The target is a metalloregulator of the ArsR/SmtB family of transcription factors, from an unclassified Microbacterium; the sequence may cover only one domain. Proteins of this family typically bind DNA and let go of it when they sense metal ions.

Target sequence: MTTGMAEVFRALAHEDRLAMLEHLRGARRGQAGVLELAEASDISRFAASHHLGVLRTAGLIVMSKQSHRHLHRVDGTALRAIEDWAYRFDPQENAAHTA

The binder is an antibody Fv, a heavy-chain and a light-chain variable domain. Residues are numbered sequentially along each chain, so antibody numbering schemes don't apply.

Starting heavy-chain and light-chain: VH: EVQLVQSGAEVKKPGASVKVSCKASGYTFTRHSIYWVRQAPGQGLEWIGEIDSADGNTNFNEKFKSRATLTVDTSTSTAYLELSSLRSEDTAVYYCARIGKESYWGQGTLVTVSS VL: DIQMTQSPSSLSASVGDRVTITCKASQNVDTILAWFQQKPGKAPKGLIRSASKLYSGVPSRFSGSGSGTDFTLTISSLQPEDFATYYCQQSDSLPATFGQGTKVEIK

Computed backbone of the complex, before any changes:
């Protein structure tokens, strides 16, 4: 289920989706439901649900069911792919390899 | 300033329908949903449902789903509740609200159903 | 549907008293619990969201606590303007449901 890097960047290019990811980073046990995430971005649960779908399709979050709740958590796999890609352009990394 | 302004009081007979409006101002209408809540005289609050102001998707309390219709008109930033097949127990004050990180309520609309 | 039960149904207290209202959910609602204040003839007003976070403009004498099934609203020093009915509401599971209300009367 590898999502293309352009899709990941498109999913990240929205302030509401960035706010949801930041909230999940600080959330208790690293997870939250749609209403908590809607609140973090100051939007409706309908808009939040749409954004969560975009993030899930891009592989940036995973959803699990706990009782009646759909809980969302950051999936670092897609983020590590971006980090690895960006790191290849880092002069500090090239210097460290030759040192 | 955020405001939700509702239509005026209504008197209806059993079996009729009523349509209550809720005009929103002071915020981006399509970023938020509108909740509908009612309160019968001397009673508590009862959630009817909610509607997405962007595309009209809804969630209903199952109790009302067969008789209630929620709509929005984004060009006028107005939400509507229509309740059909009215009964005397539908006599209540009907509120619209935008609830989330902030809480804003309309002034309420009294609907009286009597023969 | 998740049933919300408030205690007490009513109370009388003096200005300056500490008032505590409890709300019990029939199922775990995590922290997705709000408190509302309603004065006679007026629309409800949001006090607390997410169990413990005050809405903007709400006096600091109001506080909320709890998670799961047991929640508390506290007024640390009751004021004359706090005469009202208070409702808890869960929105973790649809339909959103309110408690039956707690009427607070000033002696």
């Amino acid at each position: 289920m590898t999502t293309g890097m352009a899709e990941v960047f498109r999913a990240l290019a929205h302030e509401d989706r960035l706010a949801m990811l930041e909230h999940l980073r600080g959330a208790r046990r690293g997870q939250a439901g749609v209403l908590e995430l809607a609140e973090a971005s100051d939007i409706s649960r309908f808009a939040a649900s749409h954004h969560l779908g975009v993030l899930r399709t891009a592989g940036l979050i995973v959803m699990s069911k706990q009782s009646h709740r759909h809980l969302h958590r950051v999936d670092g796999t897609a983020l590590r792919a971006i980090e690895d890609w960006a790191y290849r352009f880092d002069p500090q990394e090239n210097a460290a390899h030759t040192a | 300033e955020v405001q939700l302004v509702q239509s005026g009081a209504e008197v209806k007979k059993p079996g009729a329908s009523v349509k209550v409006s809720c005009k929103a101002s002071g915020y981006t209408f399509t970023r938020h949903s509108i909740y509908w809540v009612r309160q019968a005289p001397g009673q508590g609050l009862e959630w009817i449902g909610e509607i997405d102001s962007a595309d009209g998707n809804t969630n209903f309390n199952e109790k009302f789903k067969s008789r209630a219709t929620l709509t929005v008109d984004t060009s006028t930033s107005t939400a509507y509740l229509e309740l059909s097949s009215l009964r005397s127990e539908d006599t209540a004050v009907y509120y619209c609200a935008r609830i989330g990180k902030e809480s804003y309520w309309g002034q309420g609309t009294l609907v009286t159903v009597s023969s | 549907d998740i049933q919300m039960t408030q205690s007490p149904s009513s109370l009388s207290a003096s200005v300056g008293d500490r008032v505590t209202i409890t709300c019990k959910a029939s199922q775990n609602v995590d922290t997705i619990l709000a408190w509302f204040q309603q004065k006679p003839g007026k629309a409800p007003k949001g006090l607390i969201r997410s169990a413990s976070k005050l809405y903007s403009g709400v006096p600091s004498r109001f506080s909320g606590s709890g998670s799961g099934t047991d929640f508390t609203l506290t007024i640390s020093s009751l004021q004359p303007e706090d005469f009202a009915t208070y409702y808890c509401q869960q929105s973790d599971s649809l339909p959103a449901t309110f408690g039956q209300g707690t009427k607070v009367e000033i002696k």

The site is mostly helical. Target Asp16, Leu35, Glu36, Glu39, Ser41, Arg45, Phe46 and His50 sit in helices, Asp42, Ile43, Ser44, Ser67 and His68 in loops, and Arg69 in a strand. It is a mixed surface, with acids and bases scattered around two greasy spots, Leu35 and Phe46.

In the starting model, heavy-chain Arg31 forms a salt bridge with target Asp16 and hydrogen bonds around Ser41 to Ser44. Heavy-chain Ser33, Glu50, Asp52, Asn57 and Asn59 surround target Phe46, and Glu50 also pairs with target Arg45. On the light-chain, Ile32 covers target Leu35, Arg49 pairs with target Glu39, and Asp92 pairs with target Arg69.

All of this is computed, not measured: the structures are models, and every verdict on binding comes from how a structure prediction model rated the interface. "The parent" below means the best design so far.

Variant 1: heavy-chain Asn57→Leu

There is reason to expect that heavy-chain Asn57→Leu makes binding to the target neither stronger nor weaker. Residue 57 is in CDR-H2, where Asn lies against target Phe46. Leu lies against the same ring, and heavy-chain Asp52 picks up a hydrogen bond to target Ser44. Leu is the greasier partner for an aromatic ring, but the contact was already there, which may be why so little changes. The parent keeps Asn57.

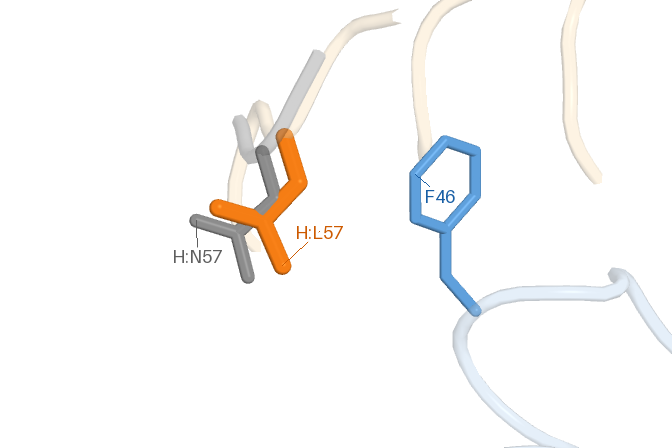
Heavy-chain Asn57→Leu beside target Phe46, with the old side chain in gray, the new one in orange and the target in blue. In every panel, a dashed line is a polar contact in that particular model; the text goes by what most predictions agree on, which may be fewer bonds.

Variant 2: heavy-chain His32→Arg with light-chain Gln27→His

In silico, heavy-chain His32→Arg plus light-chain Gln27→His should lower affinity for the target. Heavy-chain His32, in CDR-H1, touches target Asp42 and hydrogen-bonds to its backbone. Arg32 forms a salt bridge with Asp42 and also reaches Ile43. That looks attractive, yet the neighbors pay: heavy-chain Arg31 loses its hydrogen bond to the Asp42 backbone, Ser33 comes off Phe46, and Lys101 shifts from Asp42 to Ala40. A bulkier, charged side chain may be crowding a spot that was already well used. Light-chain residue 27, in CDR-L1, has no steady target contact in either form. Neither change is kept.

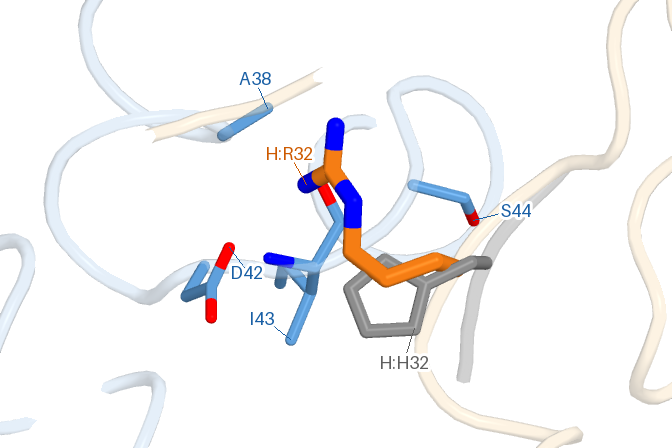
Heavy-chain His32→Arg near target Ala38, Asp42, Ile43 and Ser44.

Variant 3: heavy-chain Ile51→Phe with light-chain Ser91→Phe and Ser93→Asn

Against the parent, the trio of heavy-chain Ile51→Phe, light-chain Ser91→Phe and light-chain Ser93→Asn likely loses on binding. All three parent residues make only marginal contact: Ile51 (CDR-H2) with target Phe46, Ser91 (CDR-L3) with Leu35 and Arg45, Ser93 (CDR-L3) with His68. Phe51 and Asn93 end up with no steady contact, and Phe91 only grazes Leu35. Heavy-chain Asp52 and Asp55 gain contacts, but Ser33 and Glu50 lose their packing on Phe46, and Arg31 drops a hydrogen bond. The added aromatic bulk seems to buy no real packing, though the three changes can't be separated. All are dropped.

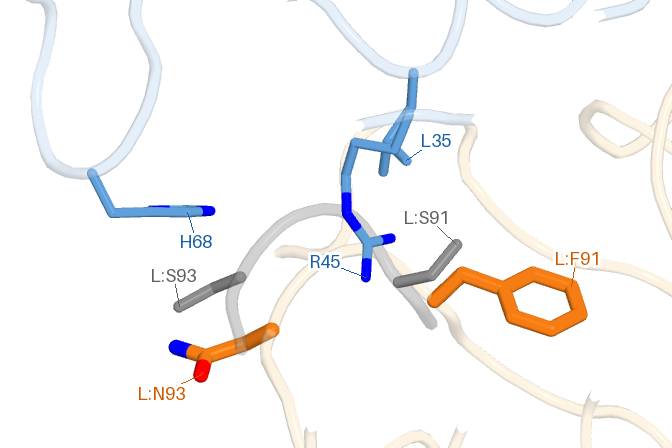
Light-chain Ser91→Phe and Ser93→Asn near target Leu35, Arg45 and His68.

Variant 4: heavy-chain Asn57→Glu

Should heavy-chain Asn57→Glu be adopted, the target is predicted to be held about equally tightly. This is the CDR-H2 position from the first variant, now with a negative charge. Glu57 still rests on target Phe46, just as Asn57 does, and no other contact changes. Since greasy Leu and charged Glu both come out level with Asn, the position seems tolerant. Asn57 stays.

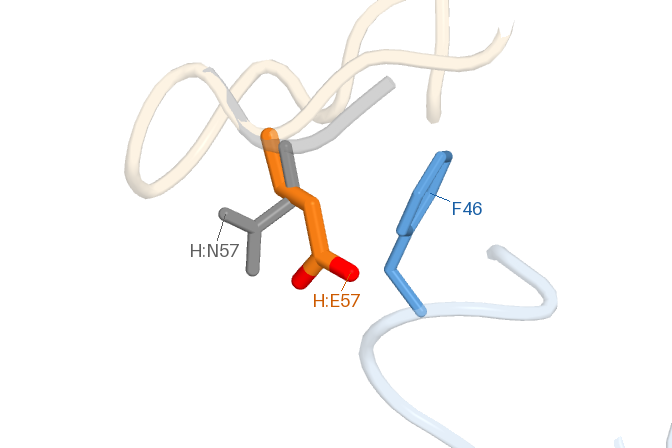
Heavy-chain Asn57→Glu beside target Phe46.

Variant 5: heavy-chain Lys101→Asn with light-chain Ile32→Gly and Ser91→Leu

There is reason to expect that heavy-chain Lys101→Asn, light-chain Ile32→Gly and light-chain Ser91→Leu together make binding to the target stronger. In CDR-H3, Lys101 only lies against target Asp42; Asn101 hydrogen-bonds to Asp42 and to the backbone of Glu39. On the light-chain, Gly32 in CDR-L1 gives up most of Ile32's packing on Leu35, while Leu91 in CDR-L3 takes up that packing and its backbone hydrogen-bonds to Arg45. Some contacts go, including the heavy-chain Glu50 salt bridge with Arg45. A plausible reading is that Leu91 makes up for the lost Ile32, with Asn101 adding polar contacts, but no single change can claim the gain. All three carry forward.

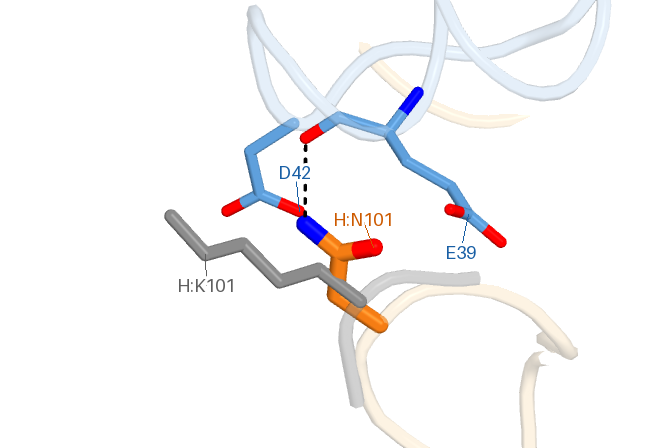
Heavy-chain Lys101→Asn near target Glu39 and Asp42.

Variant 6: heavy-chain Asp55→Lys

In silico, heavy-chain Asp55→Lys should raise affinity for the target. Asp55, in CDR-H2, has no steady target contact, and Lys55 makes only a glancing one with target His50. Elsewhere, the heavy-chain Glu50 salt bridge with Arg45 returns. The change reverses a charge at the edge of the site, which may help at longer range, but the direct contacts are too thin to explain the gain. Lys55 joins the parent.

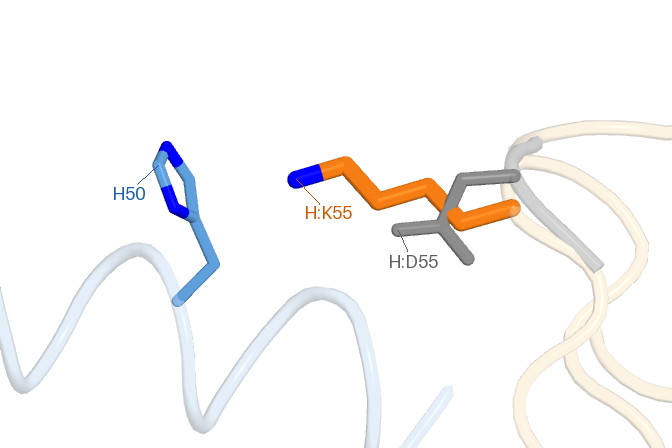
Heavy-chain Asp55→Lys near target His50.

Variant 7: light-chain Asp92→Gly

Against the parent, light-chain Asp92→Gly likely loses on binding. Asp92, in CDR-L3, packs against target Arg69 and forms a salt bridge with it. Gly92 has no side chain to do either, and only brushes Leu35. Light-chain Asp30 also moves away from target Glu36, which should ease a repulsion, yet the prediction still falls. As a single change this is easy to read: losing the negative charge opposite Arg69 is the likely cause. Asp92 stays.

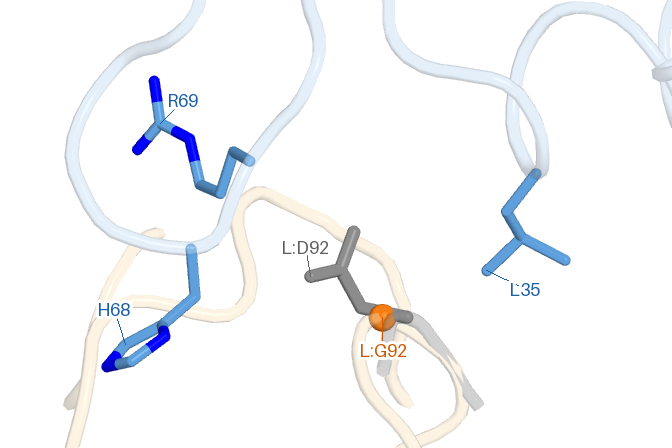
Light-chain Asp92→Gly near target Leu35, His68 and Arg69.

Variant 8: heavy-chain Tyr35→Ser

Should heavy-chain Tyr35→Ser be adopted, the target is expected to be held about equally tightly. Tyr35, at the end of CDR-H1, makes only slight contact with target Arg45, and Ser35 makes no steady contact at all. Trading a large aromatic for a small polar residue costs little here, probably because the ring was doing little against the target. The parent keeps Tyr35.

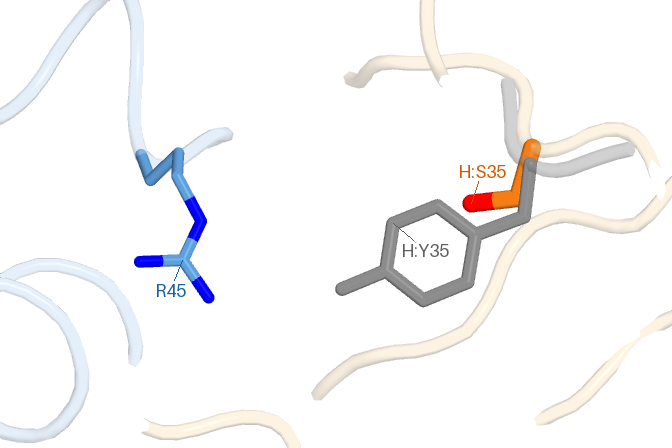
Heavy-chain Tyr35→Ser near target Arg45.

Variant 9: heavy-chain Tyr35→Ser with Asn59→Lys

There is reason to expect that heavy-chain Tyr35→Ser combined with heavy-chain Asn59→Lys makes binding to the target stronger. Ser35 again has no steady contact. In CDR-H2, Asn59 packs on target Phe46, whereas Lys59 only grazes it, and the Glu50 salt bridge with Arg45 disappears again. On contacts alone this should look like a step back, so they don't explain the gain. Because Tyr35→Ser alone came out level, Lys59 probably matters, either by itself or through the pairing. Both changes carry forward.

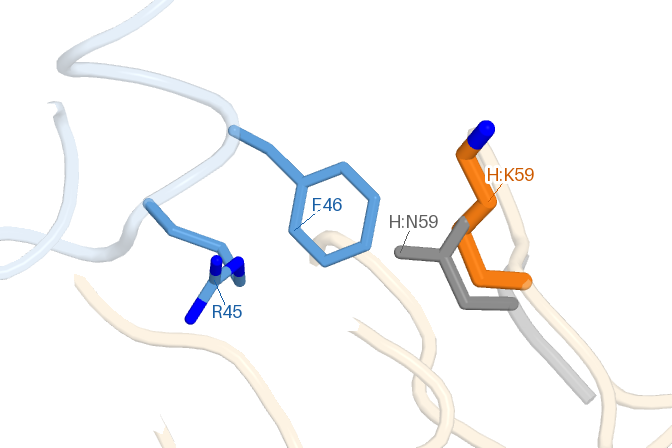
Heavy-chain Asn59→Lys near target Arg45 and Phe46.

Variant 10: light-chain Ser93→Gln

In silico, light-chain Ser93→Gln should not alter affinity for the target. Ser93, in CDR-L3, lightly touches target Arg45 and His68. The longer Gln93 packs properly on His68 but no longer reaches Arg45. One modest contact seems to be exchanged for another. Ser93 stays.

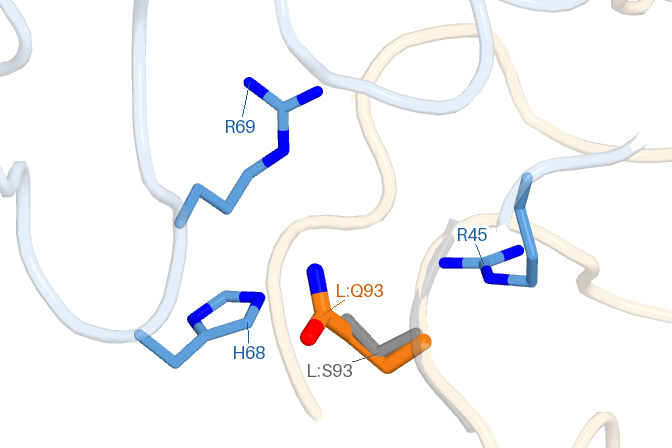
Light-chain Ser93→Gln near target Arg45, His68 and Arg69.

Variant 11: heavy-chain Asp52→Asn with Lys55→Leu

Against the parent, heavy-chain Asp52→Asn with heavy-chain Lys55→Leu likely loses on binding. Both sit in CDR-H2. Asn52 keeps Asp52's packing on target Phe46, Leu55 loses the faint touch on His50, and neighboring Asn57 comes off Phe46. The pair removes one negative and one positive charge, and either loss could matter; the variant can't say which. Asp52 and Lys55 remain.

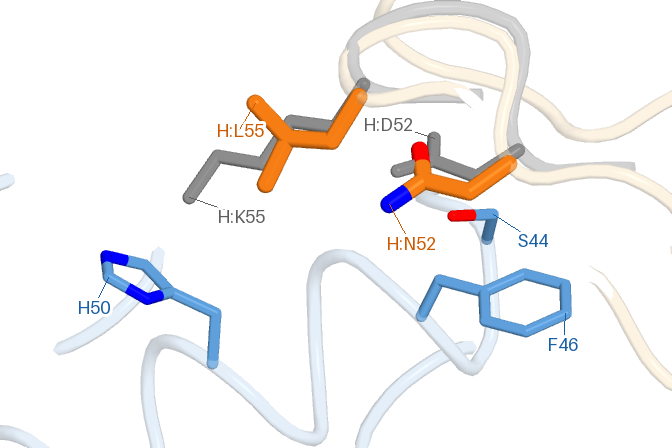
Heavy-chain Asp52→Asn and Lys55→Leu near target Ser44, Phe46 and His50.

Variant 12: heavy-chain Glu102→Asp with light-chain Ser50→Ala

Should heavy-chain Glu102→Asp and light-chain Ser50→Ala be adopted, the target is predicted to be held about equally tightly. Glu102, in CDR-H3, sits near target Asp42, an unfavorable pairing of like charges that Asp102 preserves. In CDR-L2, Ser50 hydrogen-bonds to target Glu39, and Ala50 can't, leaving a slight touch. That hydrogen bond is apparently worth little, unless the other change masks its loss. Neither is adopted.

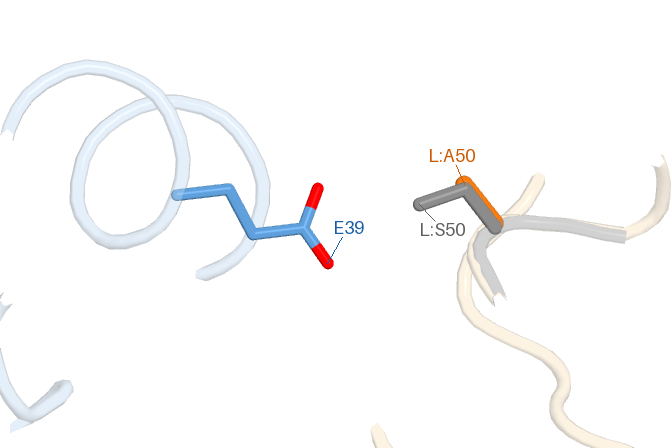
Light-chain Ser50→Ala near target Glu39.

Variant 13: light-chain Ser93→Pro with Leu94→Asn

There is reason to expect that light-chain Ser93→Pro plus light-chain Leu94→Asn makes binding to the target weaker. Both are in CDR-L3. Leu94 packs on target Arg45 and Phe46; Asn94 only skims Arg45. Pro93 has no steady contact, and next to it Asp92 loses both its salt bridge with Arg69 and its backbone hydrogen bond to Arg45. The heavy-chain Glu50 salt bridge with Arg45 reappears, without rescuing the prediction. The loss of Asp92's contacts is a likely contributor, but the two changes aren't separated. The parent keeps Ser93 and Leu94.

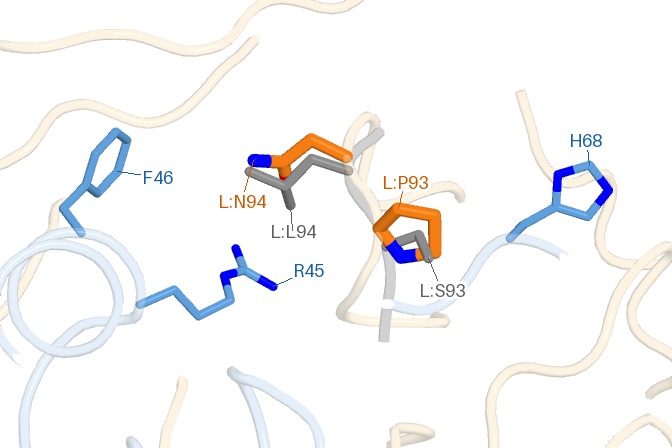
Light-chain Ser93→Pro and Leu94→Asn near target Arg45, Phe46 and His68.

Variant 14: heavy-chain Ser33→Thr with light-chain Asp30→Asn and Asp92→Asn

In silico, heavy-chain Ser33→Thr, light-chain Asp30→Asn and light-chain Asp92→Asn together should lower affinity for the target by a wide margin. In the parent, Ser33 packs on target Phe46, while Asp30 and Asp92 both form salt bridges with Arg69. For the triple change the model can't place the binder reliably, so its new contacts aren't worth reading. Asn is close to Asp in size but neutral, so losing both charges facing Arg69 is a reasonable suspect, with Thr33's share unknown. All three revert.

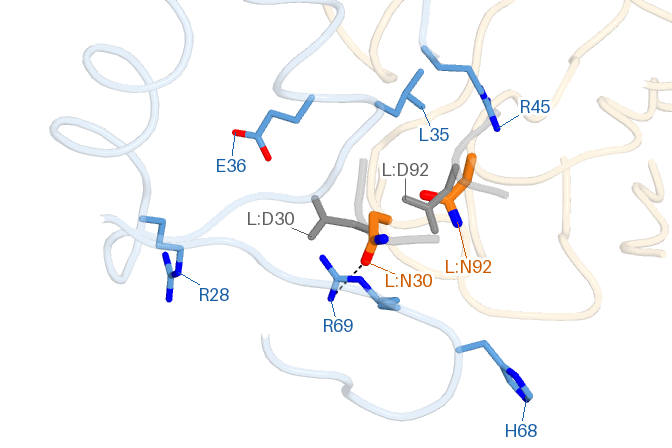
Light-chain Asp30→Asn and Asp92→Asn near target Arg28, Leu35, Glu36, Arg45, His68 and Arg69.

Variant 15: heavy-chain Ser33→Gly with light-chain Asp92→Tyr

Against the parent, heavy-chain Ser33→Gly with light-chain Asp92→Tyr likely loses on binding, and heavily. Gly33 no longer packs on target Phe46 and merely brushes Ser44. Tyr92 packs on Leu35 and His68, and keeps the backbone hydrogen bond to Arg45, but the salt bridge with Arg69 is gone. Light-chain Gln27 and Asn28 also lose hydrogen bonds to His68. New light-chain salt bridges to Glu39 don't offset this in the prediction. Tyr's extra contact seems a poor substitute for Asp's charge, though Gly33 may share the blame. Neither is kept.

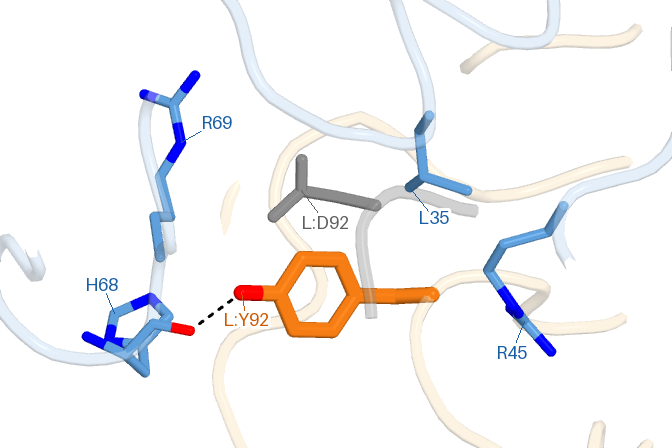
Light-chain Asp92→Tyr near target Leu35, Arg45, His68 and Arg69.

Where the design ends up

The overall best is the parent from variant 9. It carries heavy-chain Tyr35→Ser, Asp55→Lys, Asn59→Lys and Lys101→Asn, plus light-chain Ile32→Gly and Ser91→Leu. It is predicted to bind far better than the start, with a confidently modelled interface.

Final heavy-chain and light-chain: VH: EVQLVQSGAEVKKPGASVKVSCKASGYTFTRHSISWVRQAPGQGLEWIGEIDSAKGNTKFNEKFKSRATLTVDTSTSTAYLELSSLRSEDTAVYYCARIGNESYWGQGTLVTVSS VL: DIQMTQSPSSLSASVGDRVTITCKASQNVDTGLAWFQQKPGKAPKGLIRSASKLYSGVPSRFSGSGSGTDFTLTISSLQPEDFATYYCQQLDSLPATFGQGTKVEIK

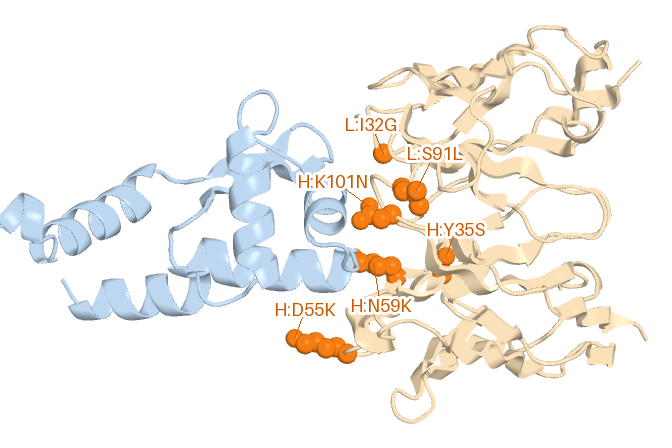
The whole final complex, with the target in pale blue, the binder in pale orange and the side chains that differ from the start as orange spheres.

What this target wants from a binder

The predictions favor an acid at light-chain 92, facing target Arg69. Gly alone is worse there, and Asn and Tyr fail badly in combinations. Light-chain Asp30 shares that arginine, so keeping its charge is sensible, though it was never tested alone. Target Leu35 and Phe46 want modest greasy contact: Leu at light-chain 91 and 94 fits, while Phe at 91 came with a loss in a mixed variant.

Near target Glu39 and Asp42, a small polar residue such as Asn at heavy-chain 101 suits the surface, again with the doubt that it arrived in company. At heavy-chain 55, Lys is favored over Asp; at 59, Lys looks helpful for reasons the contacts don't show. Heavy-chain 57 is forgiving, and so is light-chain 93 for Gln, though Pro there is suspect. Heavy-chain Ser33 is best left alone, since both variants that changed it fell sharply, each alongside a change at light-chain 92.

Finally, don't judge a design by one attractive contact. Heavy-chain Arg32 gains a salt bridge in a variant predicted to be worse, and the Glu50 pairing with target Arg45 comes and goes without tracking the predicted outcome.